The binder, a nanobody, covered a patch of threonine-rich β-strands and the loops beside them on a fibronectin type-III domain-containing protein from the fish Periophthalmus magnuspinnatus. All structures and outcomes described here were computed, and no binding was measured in an experiment.

Target sequence: MIHNLTVTGVSTSSMNLSWTKPAGHSSFYTVHWTDGHEPMTETVTETFTGITNLTAGVEYNITVTAVAGDHETKGGGESIAQYTSKYNMQ

Starting binder sequence: DVQLVESGGGLVQPGGSLRLSCAYSGSISGIRLLDWYRQAPGKERELVAGIIIIRRTGADSTNYADSVKGRFTISRDSAKNTVYLQMNSLKPEDTAVYYCNAKRLVRIDFYNYWGQGTQVTVSS

Predicted structure:
Amino acid sequence: MIHNLTVTGVSTSSMNLSWTKPAGHSSFYTVHWTDGHEPMTETVTETFTGITNLTAGVEYNITVTAVAGDHETKGGGESIAQYTSKYNMQ
Amino acid sequence: DVQLVESGGGLVQPGGSLRLSCAYSGSISGIRLLDWYRQAPGKERELVAGIIIIRRTGADSTNYADSVKGRFTISRDSAKNTVYLQMNSLKPEDTAVYYCNAKRLVRIDFYNYWGQGTQVTVSS
């Protein structure tokens, strides 16, 4: 499984994520996020990514799962919850 | 659904070369992985080489089994919807049925699609 899944940046519509790769060889990661409505998934090969087109002031649940070099074996996913920034009254 | 058709297998001497082709068609939007696997008699299927399509950057990322690095090259031609495996310096231990595989992301789920396989035999 991956380690230290962290939100490294937040805006009203986006979040930046980083994590540490698991022991062994990972080929890619799947990143899943949802606010409870329309969940999204994407593949990345780096240990960081940005997710975009998010709704402001909403809590997102984010899960990152490593996929081994065989492209079939999945590590356990790690999850975090994070709110996007609110649109302020400026 | 995704359809995959392999071709290019055959009998070859040790040290020889073959190029496998896999034509993919159908509902190909959302394909994120295009892989070659192989299965030798009495052994489990193993990944040989793969292409990971990274939508955000537009780049392909490739990876190879240690046993084929430096000898095999995976590539694709998006205009022809075809993925290739160039196999050089073939050895008897490369003898196997080679399968093309696609993993397609639909909403949040990955679906696997397999070709029929093509036999590669390396014999002296």

Residues were numbered sequentially along each chain, without an antibody numbering scheme. The binder engaged the target through its three variable loops, CDR1 to CDR3, and nearby framework residues. Each round applied one or two swaps to the working design, the best binder up to that point, and was compared with it.

Round 1 changed binder Arg55 to Met in CDR2, where the arginine only grazed target Glu42. Under this swap, the predicted interface became neither stronger nor weaker, and the starting binder remained the working design. Met55 lay against Glu42, and the positive charge here seemed dispensable.

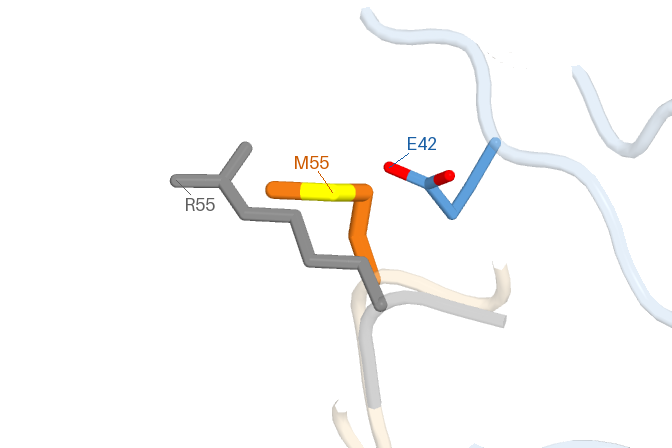
Arg55 to Met beside target Glu42, with the old side chain in gray, the new one in orange and target residues in blue. In every panel, a dashed line is a polar contact in that particular model; the text counts only contacts that most of the models share.

Round 2 changed Ile53 to Gln, at a CDR2 position in faint contact with target Thr43. In predicted binding, the variant was inferior to the working design and was dropped. Gln53 made a backbone hydrogen bond to Thr43, binder Arg56 and Asp109 formed salt bridges with target Glu46 and Lys74, and binder Ile108 left target Pro39. These mostly added contacts did not explain the decline.

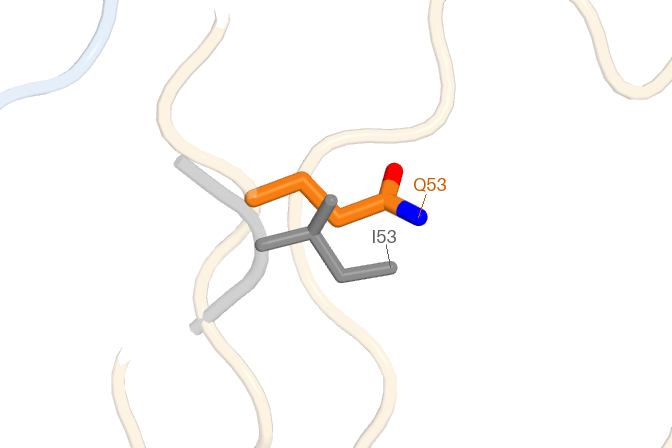
Ile53 to Gln, with no target residue near enough to be drawn.

Round 3 combined Arg32 to Lys in CDR1 with Phe110 to Gln in CDR3. The arginine formed a salt bridge with target Glu42 and rested on Thr43, while the phenylalanine covered target Thr30 and Thr43. Together the swaps strongly disfavored modelled binding and were discarded. No reliable binding arrangement emerged. Lysine's shorter reach or the loss of the aromatic ring could have been responsible.

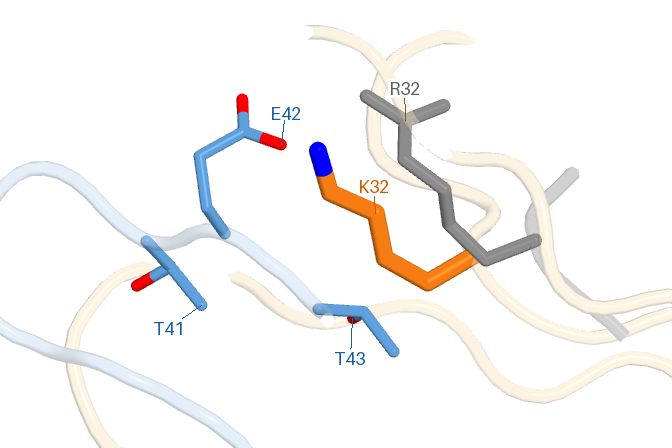
Arg32 to Lys near target Thr41, Glu42 and Thr43.

Round 4 changed Leu33 to Asp in CDR1, where the leucine nestled against target Phe28 and His71. The change hurt predicted binding severely and was rejected. The binder could not be placed with confidence, plausibly because a carboxylate is costly to bury against aromatic rings.

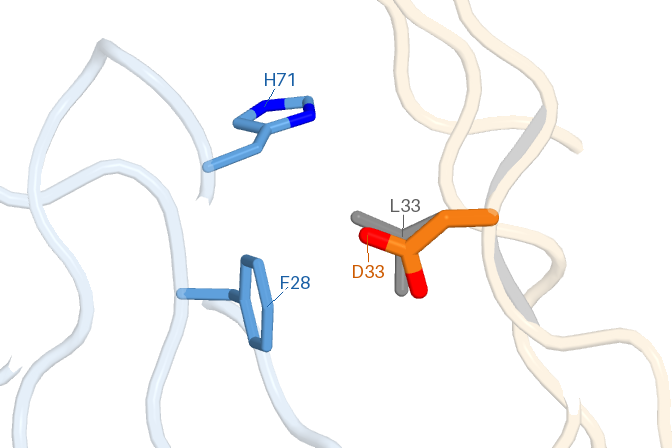
Leu33 to Asp, overlaid on the earlier design's pose, with target Phe28 and His71.

Round 5 changed the same residue between target Phe28 and His71, this time Leu33 to Asn. With asparagine present, computed binding appeared greatly diminished, so leucine stayed. The placement was again uncertain. Since asparagine is uncharged, the likelier problem in both rounds was the loss of leucine's nonpolar fit.

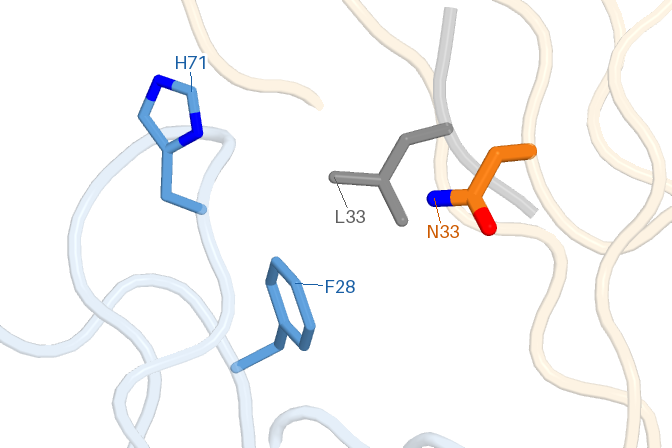
Leu33 to Asn beside target Phe28 and His71.

Round 6 changed Phe110 to Asn alone, replacing the ring that lay over target Thr30 and Thr43. The prediction was for a probably worse binder, which was set aside. It had no dependable docked position. Threonines offer methyl groups to a broad nonpolar partner, and a small amide presumably covered them poorly.

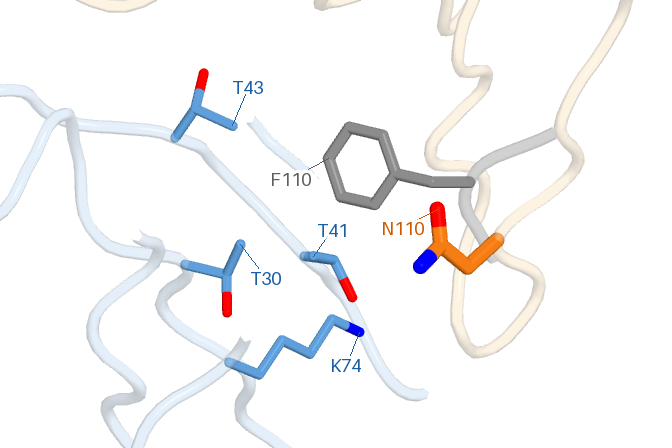
Phe110 to Asn among target Thr30, Thr41, Thr43 and Lys74.

Round 7 paired Ile54 to Asp in CDR2 with Arg107 to Gln in CDR3. The isoleucine leaned on target Thr45, and the arginine brushed target Pro39 and Thr41. Under these swaps, the predicted interface became stronger, and the variant became the working design. Gln107 hydrogen-bonded to target Glu38, while Asp54 only skimmed Thr43, Val44 and Thr45. Binder Ser61, Asn63 and Ile108 gained contacts with target Thr45, Gly69 and Thr41, respectively, as binder Tyr37 and Lys103 loosened from Asp70 and His71. The binder may have settled more favorably as a whole, but neither swap could be credited separately.

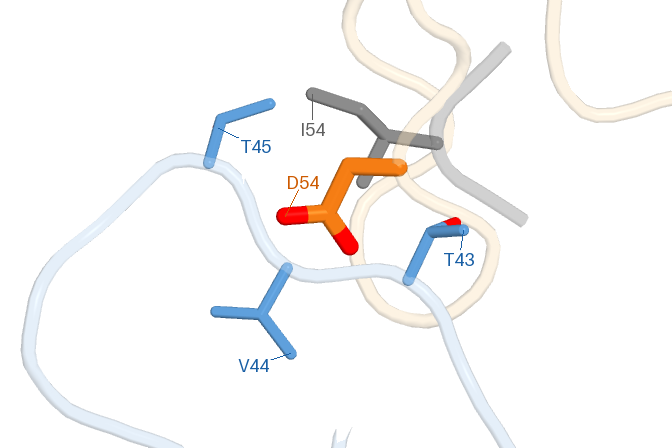
Ile54 to Asp alongside target Thr43, Val44 and Thr45.

Round 8 changed Ile53 to Leu, at a residue whose backbone now hydrogen-bonded to target Thr43. In expected binding, the variant was on par with the working design, which stood. Leu53 kept that bond, and binder Asp54 and Arg56 added contacts with target Thr45 and Thr49. Given the glutamine result, this position seemed to prefer a nonpolar side chain, perhaps to support the loop.

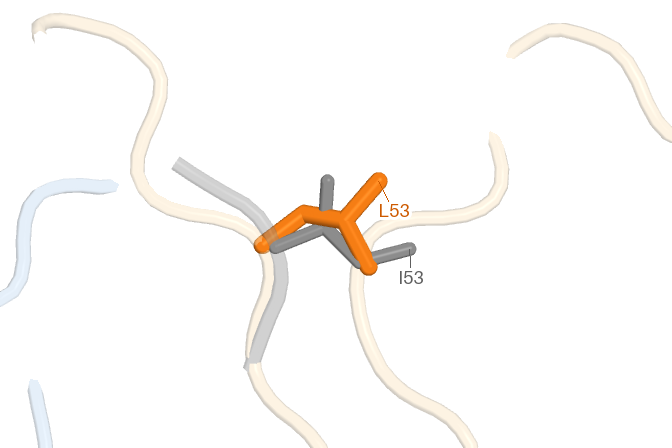
Ile53 to Leu, with no target residue within drawing range.

Round 9 changed Leu105 to Ile in CDR3, where the leucine sat on target Thr41. This swap disfavored predicted binding and was not kept. Ile105 still touched Thr41, but binder Ser61 and Ile108 lost their contacts from round 7, while Tyr37 and Lys103 regained their earlier ones. Branching closer to the backbone may have nudged the binder toward its former seating.

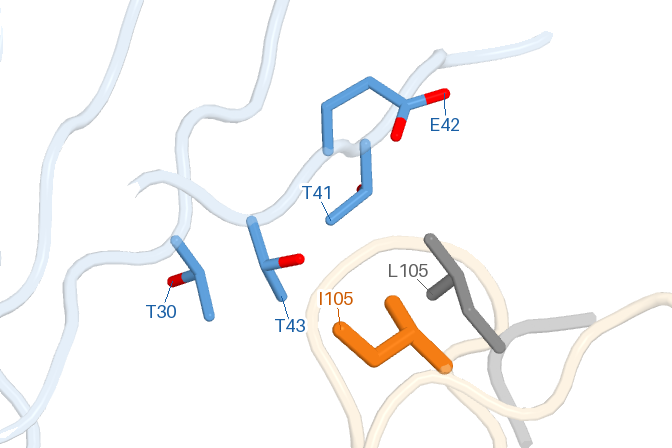
Leu105 to Ile near target Thr30, Thr41, Glu42 and Thr43.

Round 10 combined Ile52 to Thr in CDR2 with Lys103 to Leu in CDR3. The isoleucine fitted among target Phe28, Thr45 and His71, and the lysine scarcely reached His71. The pair hurt modelled binding badly and was discarded. No trustworthy complex was obtained. A smaller, polar residue beside Phe28 was a plausible cause, although the lost lysine could also have mattered.

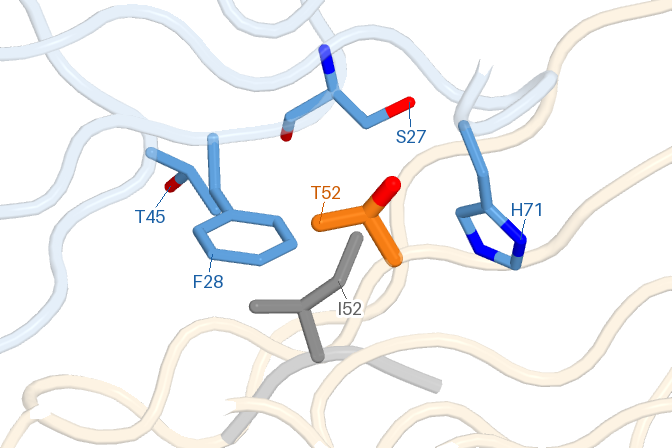
Ile52 to Thr among target Ser27, Phe28, Thr45 and His71.

Round 11 joined Leu33 to Phe with Arg56 to Asn. The leucine contacted target Phe28 and His71, and the CDR2 arginine formed a salt bridge with target Glu46. With both swaps present, predicted binding appeared sharply diminished, and neither was retained. The binder's position was unresolved. Phenylalanine may have been too bulky for leucine's space, but its effect could not be separated from that of removing the salt bridge.

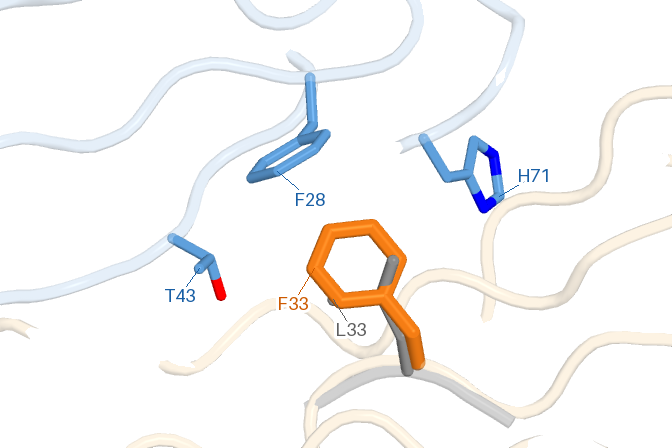
Leu33 to Phe beside target Phe28, Thr43 and His71.

Round 12 combined Ile53 to Asn with Phe110 to Ser. The isoleucine's backbone bonded to target Thr43, and the ring covered Thr30 and Thr43. The computation indicated a much worse binder, which was dropped. Asn53 preserved the backbone bond, but Ser110 left both threonines and only grazed target Lys74. Binder Ile52 and Ser61 also lost target Thr45. Polar residues had already fared poorly at each position alone, so both swaps may have contributed.

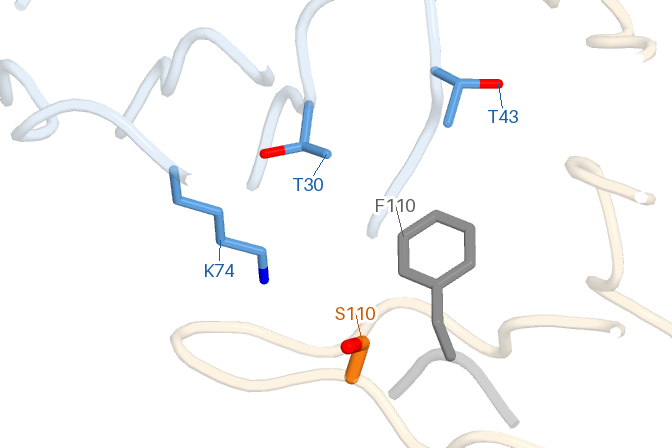
Phe110 to Ser with target Thr30, Thr43 and Lys74.

Round 13 paired Leu33 to Gln with Arg56 to Trp, again altering the residues that met target Phe28 and His71 and bridged to Glu46. Under these swaps, the predicted interface became far weaker, and the working design stood. No credible docking was found. Earlier polar replacements made position 33 a suspect, though tryptophan's part was not isolated.

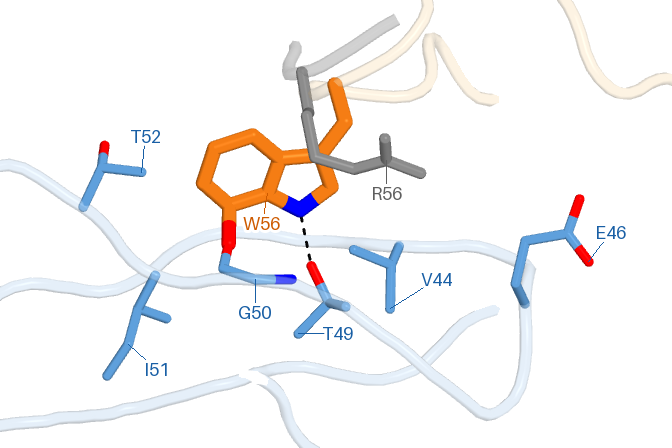
Arg56 to Trp near target Val44, Glu46, Thr49 and Thr52.

Round 14 changed Arg55 to Tyr, where the arginine now lay against target Glu42. In predicted binding, the variant was superior to the working design and replaced it. Tyr55 kept the Glu42 contact and added a hydrogen bond between its backbone and that of target Thr43. Binder Asp54 engaged the backbone of Thr45 and Arg56 reached Thr49, although Ile108 lost target His32. The rigid ring may have steadied CDR2 along the strand in a way that flexible methionine had not.

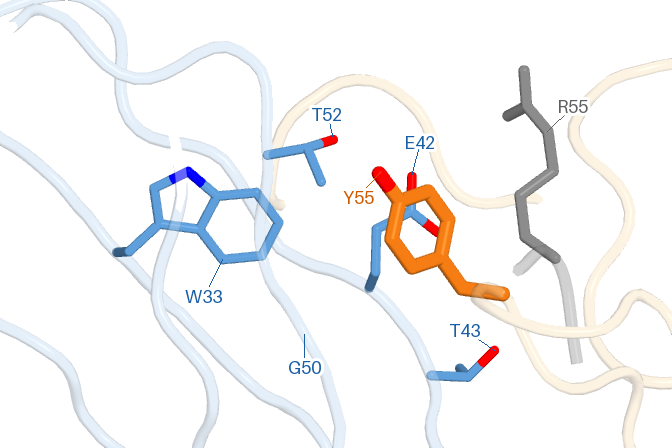
Arg55 to Tyr near target Trp33, Glu42 and Thr43.

Round 15 changed Asp54 to Trp, at a residue now resting on target Thr45 and hydrogen-bonded to its side chain and backbone. The swap strongly disfavored computed binding and was rejected. Trp54 lay on target Val44 and Glu46 instead, binder Arg56 lost Glu46 and Thr49, and binder Asn63 lost Gly69. The large ring probably displaced the loop as well as removing the aspartate's bonds.

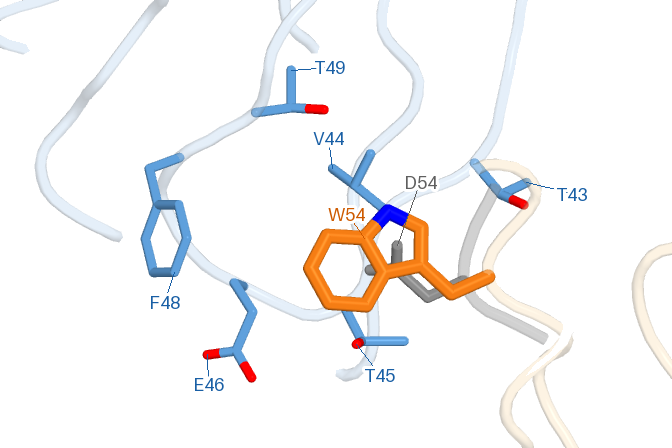
Asp54 to Trp along target Thr43 to Glu46.

Round 16 changed Arg56 to Gly, removing the side chain that bridged to target Glu46 and touched Thr49. The change was about neutral for predicted binding and was not adopted. Gly56 made no lasting contact, while binder Tyr55 reached target Trp33 and Ile108 regained His32. The salt bridge thus seemed expendable or easily offset, which pointed toward the Leu33 swaps in rounds 11 and 13 without proving their role.

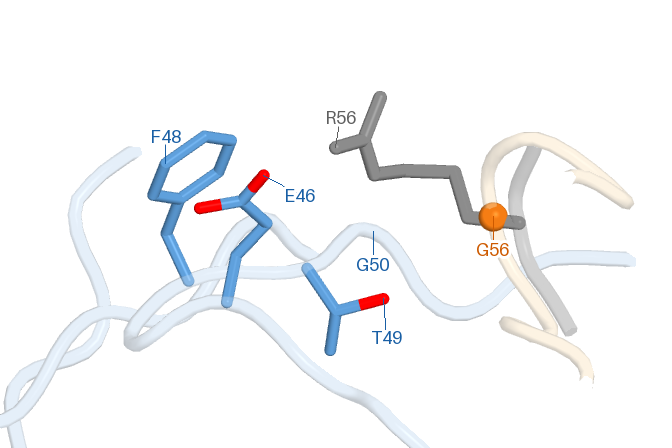
Arg56 to Gly near target Glu46, Phe48, Thr49 and Gly50.

The best design overall came from round 14 and carried Ile54 to Asp, Arg55 to Tyr and Arg107 to Gln. It was predicted to bind far better than the starting binder, with moderate confidence in the modelled interface.

Final binder sequence: DVQLVESGGGLVQPGGSLRLSCAYSGSISGIRLLDWYRQAPGKERELVAGIIIDYRTGADSTNYADSVKGRFTISRDSAKNTVYLQMNSLKPEDTAVYYCNAKRLVQIDFYNYWGQGTQVTVSS

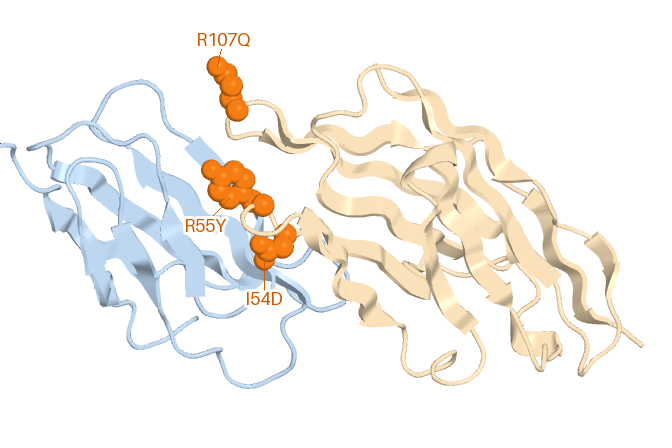
The whole final complex, with the target in pale blue, the binder in pale orange and side chains that differ from the start as orange spheres.

Overall, the predictions favored close nonpolar packing on this target. Its Phe28 and His71 were best met by binder Leu33, supported by Ile52, and its Thr30 and Thr43 by the ring of Phe110. Target Thr41 suited leucine over isoleucine at binder position 105. Along target Glu42 to Thr45, the predictions favored a nonpolar residue at 53, a compact hydrogen-bonding aspartate at 54 and tyrosine at 55, while 56 tolerated losing its side chain. The modelled interface also held salt bridges from binder Arg32 to Glu42 and from Lys103 to Glu72, and hydrogen bonds from binder Asp35 and Asn63 to His71, though none of these residues was varied alone. The swaps to avoid, by these predictions, were polar residues at 33, 53 and 110, tryptophan at 54 and probably added bulk at 33.